# Side-chain changes in a minibinder against an actinomycete acyl carrier protein

The site on this acyl carrier protein from Actinomycetes poses a mixed chemical problem. Its helices expose phenylalanine, leucine and isoleucine side chains next to arginines and acidic residues, so a binder has to cover a nonpolar surface while leaving the neighboring charges paired or solvated. All structures and outcomes described here are computed, not measured.

Target sequence: MRAIDYPRVLEEVEACWRDVAPTSAMTLAPHDNLFEGGADSFTFIRLVRSVEAACEVTLPLLEVFEDPQLATIARCVIEARRR

Starting sequence of the 69-residue minibinder: SMSEEEKDRAAFVRLLIEMVAALVESMKNGPSKKSEKILKDIEEYLADLREHDPEVADSVEKWVKEALG

Backbone model:
């Protein structure tokens, strides 16, 4: 029963996005594609590294890259914490 | 000691390596829609690297071409 953790983790991921995002990409919905929303590849890497540090996990870079959403990152954080 | 920028660059290169490995795997039975998408992603990713660090991008591009044969 980890569905309750998702909103809290998503809030942490969103905070990381606000820290790294370019000005033109200030607001993303959880399922918006990061690259369509203004991120470039370096922004993506910085976001992932920021989340890894904040949440103390290691994220699967390629898996996240293939579905680059804040929601996906949050789900991956929850899965990483279980293992 | 690595700076945060060096750590970012290392992670950037790490993802690129994973993408190249995925491309090689996807091409085991010849080109496909999936392999074409991965290649496009690699090209766009390298373009971003070139904008930030042209010298590193040149080195990495040579490695990618060698890895792909």
């Amino acid at each position: 029963m980890r569905a309750i953790d998702y909103p809290r983790v998503l809030e942490e991921v969103e905070a990381c996005w606000r820290d790294v995002a370019p000005t033109s990409a200030m607001t993303l919905a959880p399922h918006d594609n990061l690259f369509e929303g203004g991120a470039d590849s370096f922004t993506f890497i910085r976001l992932v590294r920021s989340v890894e540090a904040a949440c103390e996990v290691t994220l699967p870079l390629l898996e996240v890259f293939e579905d680059p959403q804040l929601a996906t990152i949050a789900r991956c954080v929850i899965e990483a914490r279980r293992r | 000691s690595m700076s945060e920028e060096e750590k970012d660059r290392a992670a950037f290169v790490r993802l690129l390596i994973e993408m190249v490995a995925a491309l090689v795997e996807s091409m085991k039975n010849g080109p496909s829609k999936k392999s074409e998408k991965i290649l496009k992603d690699i090209e766009e990713y390298l373009a971003d690297l070139r904008e930030h660090d042209p010298e590193v991008a040149d080195s990495v591009e040579k490695w990618v071409k060698e890895a792909l044969g």

In the starting model, binder helix 1 brings Glu4 and Asp8 to target Arg49, with Asp8 also reaching target Arg46. Binder Phe12, Leu15 and Met19 lie along the nonpolar surface, and helix 2 covers target Ser41, Phe42 and Phe65. Each design changes the binder and is compared with the baseline, the best design up to that point.

## p.Ile38Leu

The predicted binding verdict for p.Ile38Leu is an improvement. Ile38, in binder helix 2, has no stable contact with the target, whereas leucine just reaches target Glu66. Binder Asp8 meanwhile loses its salt bridge to target Arg46. These contacts do not explain the gain, although leucine's greater preference for helices may contribute. Leu38 enters the baseline.

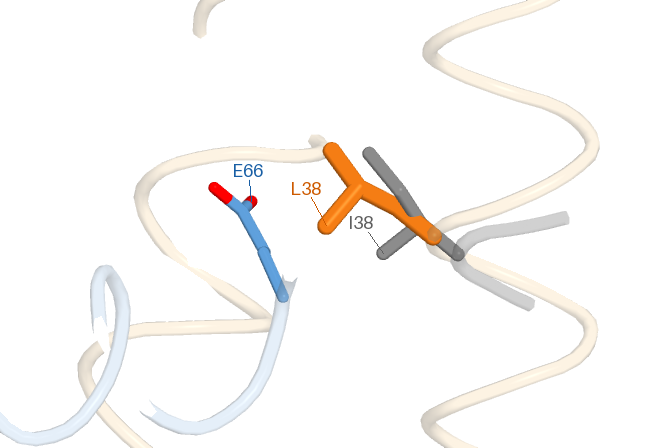
Binder change p.Ile38Leu beside target Glu66, with the old side chain in gray, the new one in orange and the target residue in blue. Only one of the repeated predictions is pictured each time, with dashes for its possible hydrogen bonds; the discussion ignores those that don't recur across predictions.

## p.Glu4Val

With p.Glu4Val, predicted binding is sharply down against the baseline. Glu4, near the start of binder helix 1, forms a salt bridge with target Arg49. Valine is short and uncharged and makes no lasting target contact, so the missing charge pair is the probable cause. Glu4 stays.

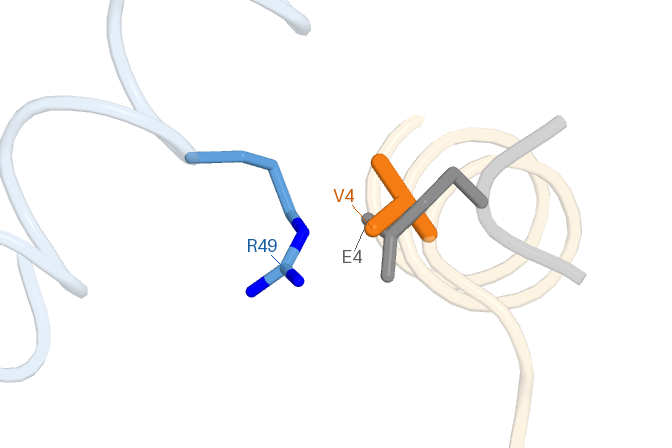
Binder change p.Glu4Val with target Arg49.

## p.Glu4Met

It would seem that p.Glu4Met leaves modelled affinity for the target much lower. Methionine is long enough to graze target Arg49, but it cannot replace the glutamate's salt bridge. Reach without charge appears insufficient, and the change is dropped.

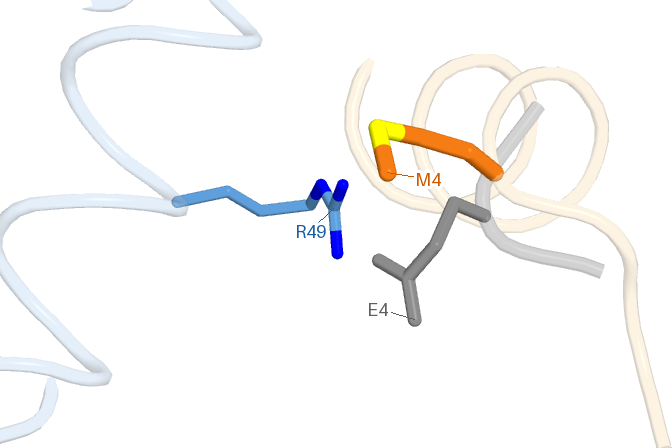
Binder change p.Glu4Met with target Arg49.

## p.Ala22Ser and p.Leu38Tyr

The design carrying p.Ala22Ser and p.Leu38Tyr is predicted to be a poorer binder than the baseline. In binder helix 1, Ser22 brushes target Leu62 just as alanine does. Tyr38 turns a marginal contact with target Glu66 into a hydrogen bond. Elsewhere, binder Asp8 stops resting against target Arg49, and binder Glu18 loses its hydrogen bond to the backbone of target Leu62. These losses may outweigh the new bond, but neither change can be singled out, and neither is kept.

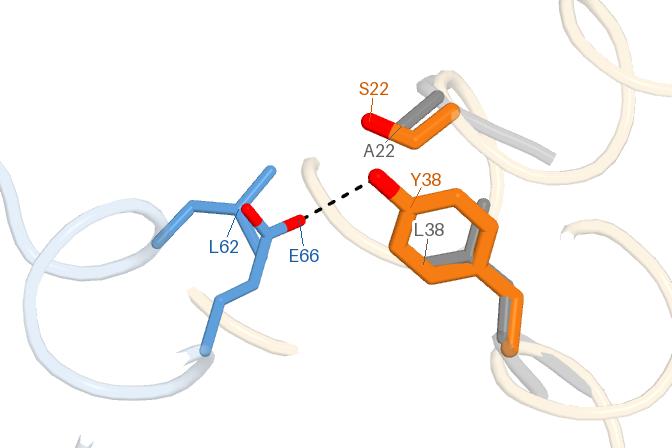
Binder changes p.Leu38Tyr and p.Ala22Ser with target Leu62 and Glu66.

## p.Leu49Ala

Taken on its own, p.Leu49Ala appears to strongly disfavor binding in the model. Both side chains at this helix 2 position make only light contact with target Phe42. Binder Phe12 loses contact with target Ser41, while binder Asp8 and Arg14 gain salt bridges to target Arg46 and Glu52, respectively. The contacts do not account for so large a decline; leucine may instead support the packing between the binder's helices. Leu49 stays.

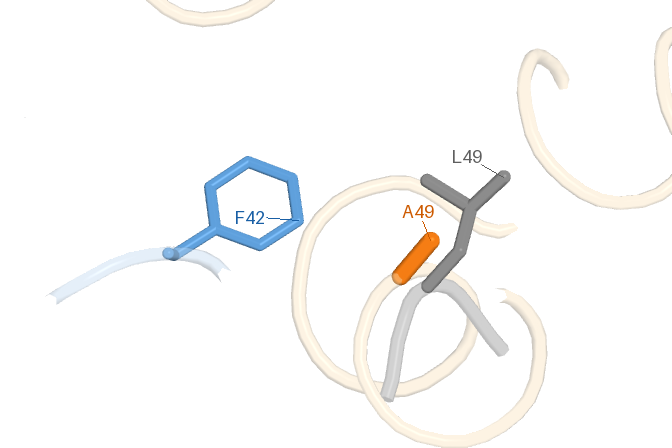
Binder change p.Leu49Ala with target Phe42.

## p.Ala11Val

The change p.Ala11Val is expected to improve binding. Ala11, in binder helix 1, lies against target Arg49, and valine keeps that contact while extending to target Ile45. Binder Arg14 also gains a salt bridge to target Glu52 and a hydrogen bond to the backbone of target Leu59, and binder Glu18 gains one to the backbone of target Leu61. The added methyl groups plausibly fill nonpolar space and seat the helix better. Val11 joins the baseline.

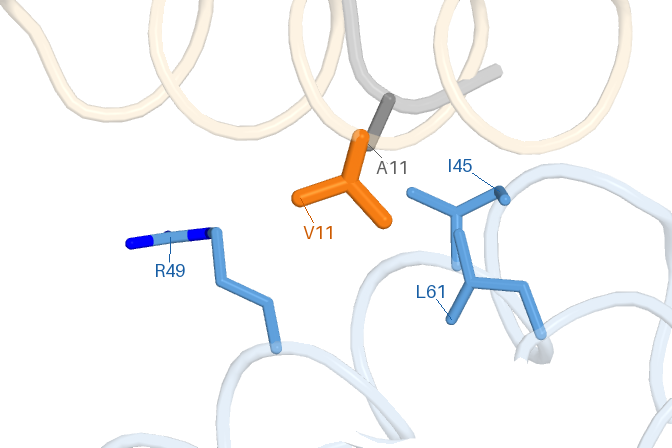
Binder change p.Ala11Val with target Ile45, Arg49 and Leu61.

## p.Met19Phe

For p.Met19Phe, the computed verdict is much weaker binding. Met19, in binder helix 1, rests on target Phe65. Phenylalanine contacts both Phe65 and target Leu62, but binder Leu15 loses its own contact with Phe65. The rigid ring may crowd a neighbor that flexible methionine accommodates. Met19 is retained.

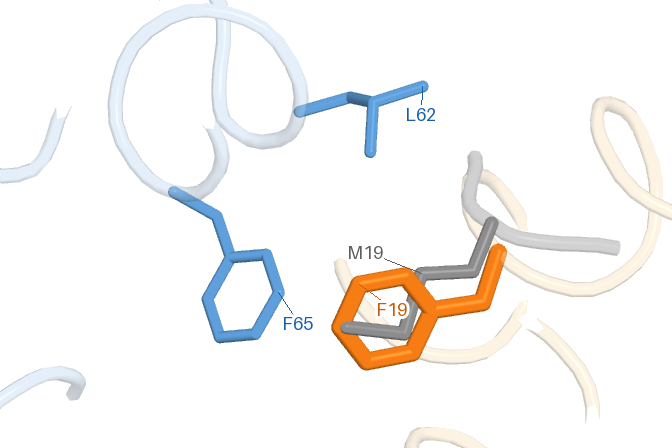
Binder change p.Met19Phe with target Leu62 and Phe65.

## p.Arg14Ala and p.Leu38Phe

With p.Arg14Ala and p.Leu38Phe, predicted binding falls far below the baseline. Before the changes, Arg14 in binder helix 1 pairs with target Glu52, bonds to the backbone of target Leu59 and lies on target Leu61, while binder Leu38 skims target Leu62 and Glu66. The new design cannot be placed reliably on the target, so its contacts are unknown. Loss of the long basic side chain, added aromatic bulk or both could be responsible. Both changes are dropped.

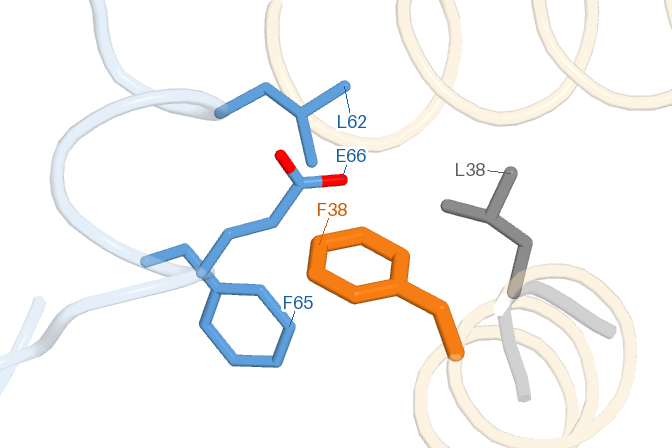
Binder change p.Leu38Phe, laid onto the earlier design's pose, with target Leu62, Phe65 and Glu66.

## p.Lys7Trp

The model suggests that p.Lys7Trp leaves affinity lower. Lys7, in binder helix 1, lies against target Arg49 despite their like charges. Tryptophan keeps the contact and removes the apparent repulsion, and binder Glu4 gains packing against the same arginine. The contacts therefore do not explain the decline. Lys7 stays.

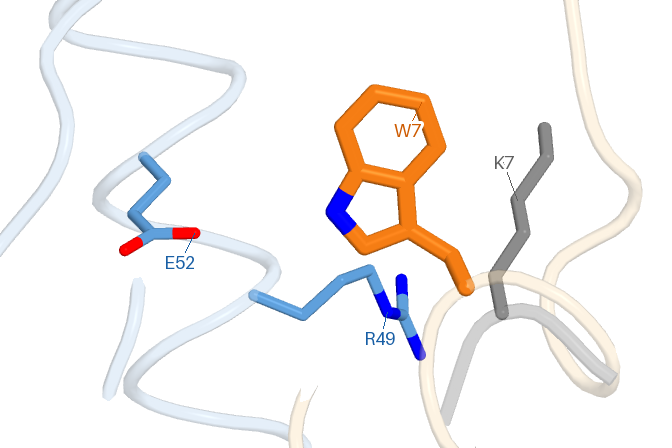
Binder change p.Lys7Trp with target Arg49 and Glu52.

## p.Glu4Leu and p.Leu38Val

Combining p.Glu4Leu and p.Leu38Val is predicted to give a far poorer binder than the baseline. Neither new residue holds a contact with the target, so position 4 gives up its salt bridge to target Arg49 and position 38 its light contact with target Leu62 and Glu66. The earlier single changes at Glu4 make the lost bridge a likely contributor, although the share due to Val38 is unresolved. The baseline is unchanged.

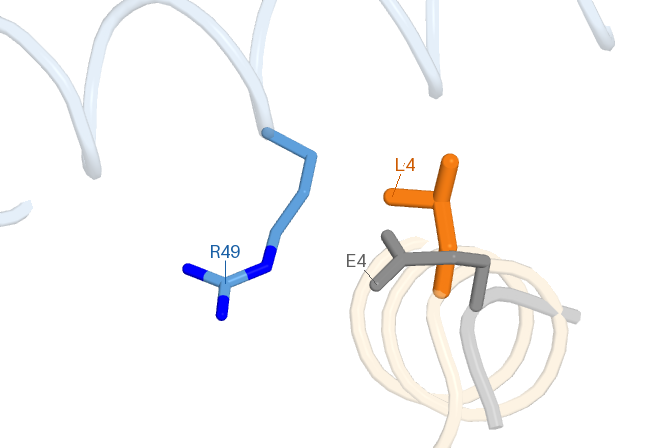
Binder change p.Glu4Leu with target Arg49.

## p.Phe12Leu and p.Arg14Lys

Taken together, p.Phe12Leu and p.Arg14Lys appear to favor binding in the prediction. Both sit in binder helix 1. Leu12 still meets target Phe42 and Ile45 but does not reach Ser41. Lys14 stays on target Leu61, without the arginine's links to target Glu52 and Leu59. Binder Arg9 gains contact with target Phe42, and binder Glu18 loses its hydrogen bond and packing with target Leu61.

The gain thus comes despite lost polar contacts. Smaller side chains may fit the surface more easily, but the credit cannot be divided between them. Both changes enter the baseline.

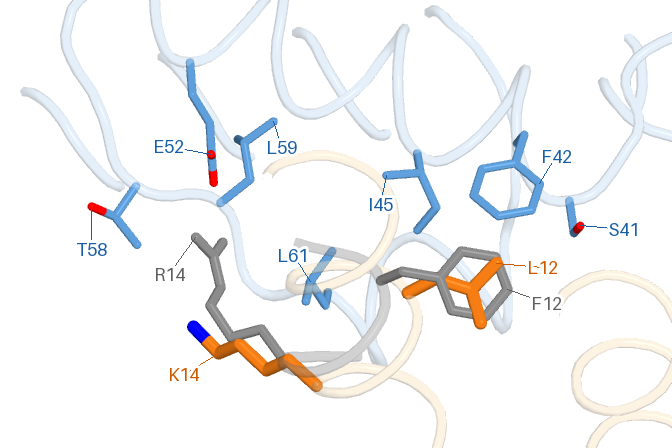
Binder changes p.Phe12Leu and p.Arg14Lys with target Ser41, Phe42, Ile45, Glu52, Thr58, Leu59 and Leu61.

## p.Glu4Asp and p.Arg9Asn

The pair p.Glu4Asp and p.Arg9Asn is expected to weaken binding greatly. In the baseline, these helix 1 residues bridge to target Arg49 and lean on target Phe42, respectively. After the changes, the modelled arrangement is too uncertain to assign contacts. Aspartate keeps the negative charge but may be too short, and asparagine may fail to cover Phe42; this design does not separate the two possibilities. Neither change is kept.

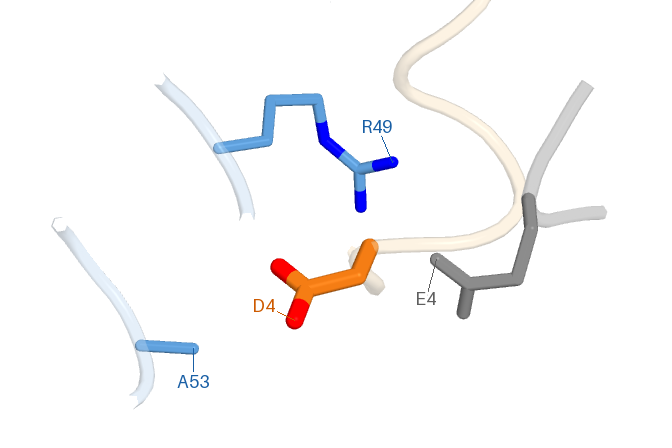
Binder change p.Glu4Asp, laid onto the earlier design's pose, with target Arg49 and Ala53.

## p.Glu4Met on the updated baseline

On this baseline, the verdict for p.Glu4Met is again much weaker predicted binding. Methionine removes the charge that pairs with target Arg49, and this time the model finds no trustworthy placement for the binder. The intervening changes do not appear to make Glu4 dispensable, and it stays.

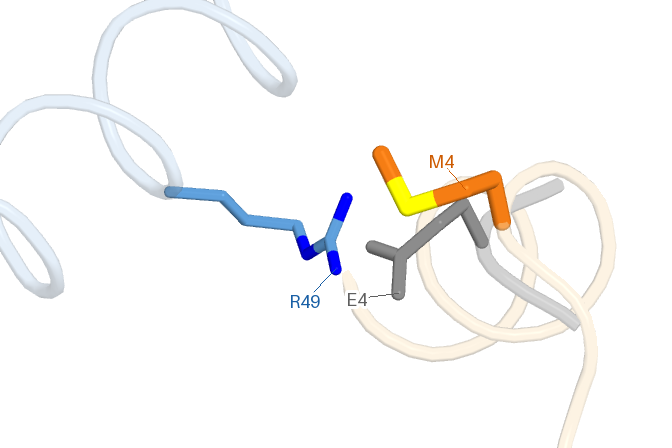
Binder change p.Glu4Met beside target Arg49.

## p.Lys14Trp

With p.Lys14Trp, computed binding is steeply down from the baseline. Binder Lys14 lies along target Leu61, whereas tryptophan finds no consistent partner on the target. Farther along helix 1, binder Glu4 and Lys7 both disengage from target Arg49. The bulky indole may shift the helix enough to break the distant Glu4 salt bridge. Lys14 is retained.

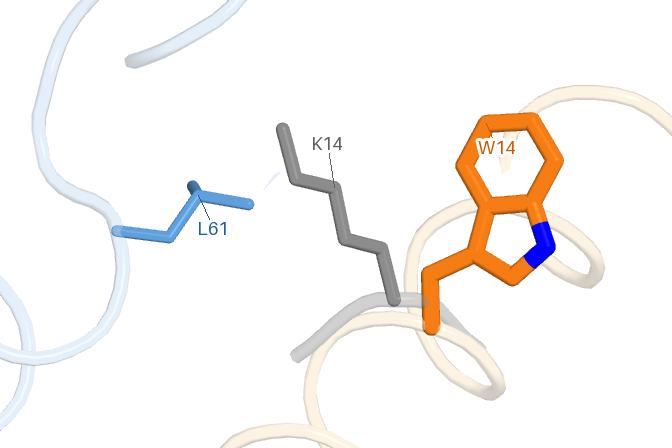
Binder change p.Lys14Trp with target Leu61.

## p.Glu18Met and p.His52Trp

It would seem that p.Glu18Met with p.His52Trp leaves predicted affinity far lower. In binder helix 1, Met18 contacts target Leu61 but lacks the glutamate's hydrogen bond to the backbone of target Leu62. In binder helix 2, His52 rests against target Phe42, a contact that tryptophan does not maintain. Either loss could matter, and both changes are dropped.

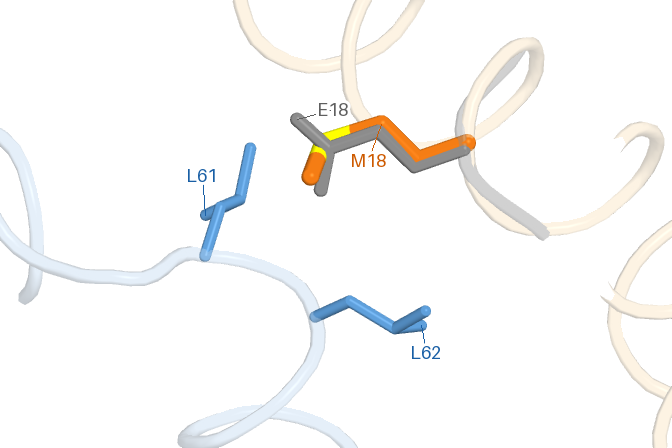
Binder change p.Glu18Met with target Leu61 and Leu62.

## p.Tyr45Val

The design with p.Tyr45Val is predicted to be a better binder than the baseline. Valine, in binder helix 2, contacts target Ser41 and Phe65 as tyrosine does. Binder Leu12 now reaches target Ser41, and binder Asp48 gains a hydrogen bond to that serine's backbone. Asp48 also approaches the like charge of target Asp40, and binder Arg9 leaves target Phe42. Removing the large ring may let the binder settle closer around Ser41, outweighing those costs. Val45 is kept.

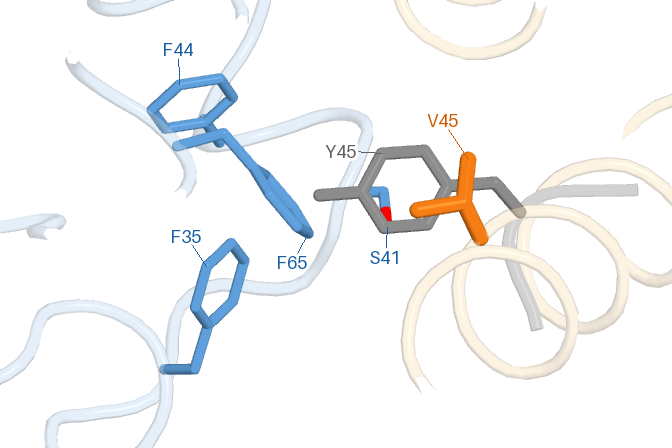
Binder change p.Tyr45Val with target Phe35, Ser41, Phe44 and Phe65.

## The resulting binder

The best design overall combines p.Ala11Val, p.Phe12Leu, p.Arg14Lys, p.Ile38Leu and p.Tyr45Val. Its predicted binding is far better than that of the starting design, and its interface is modelled with confidence.

Final sequence: SMSEEEKDRAVLVKLLIEMVAALVESMKNGPSKKSEKLLKDIEEVLADLREHDPEVADSVEKWVKEALG

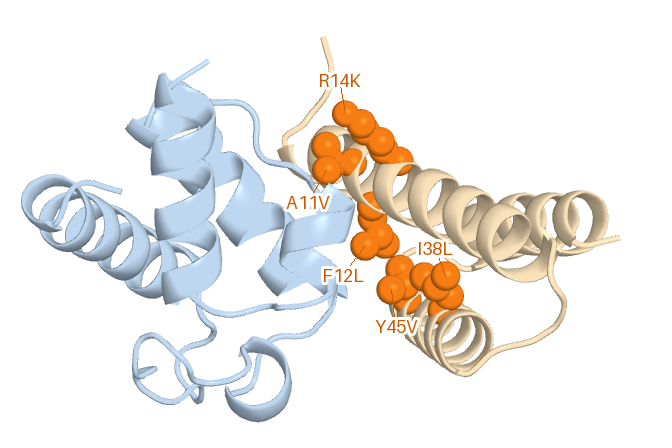
The whole final complex, with the target in pale blue, the binder in pale orange and the side chains that differ from the start as orange spheres.

## What the target asks of a binder

The predictions most consistently favor glutamate at binder position 4, paired with target Arg49. Every design that replaces it fares far worse, although aspartate is tested only alongside another change. Binder Asp8 completes this charged edge by bridging to target Arg46 and Arg49.

Across the nonpolar surface, the predictions favor aliphatic or flexible side chains of moderate size. Binder Val11 and Leu12 together cover target Ile45 and Phe42, while binder Leu15, Met19 and Val45 gather around target Phe65. Leucine is also preferred at binder positions 38 and 49, possibly for reasons within the binder's own fold. Around this core, the favored design keeps binder Lys14 on target Leu61 and binder His52 on target Phe42, with the carboxylates of binder Glu18 and Asp48 bonded to the target backbone at Leu62 and Ser41. Binder Asp8, Leu15 and Asp48 are never varied, so their roles rest on contacts alone.

The predictions disfavor added aromatic bulk: every design that introduces a large ring, at binder position 7, 14, 19, 38 or 52, falls behind its baseline, though those at 38 and 52 carry a second change. An extra hydrogen bond or salt bridge does not ensure a gain. The models instead favor compact nonpolar packing that leaves the charge pair between binder Glu4 and target Arg49 intact.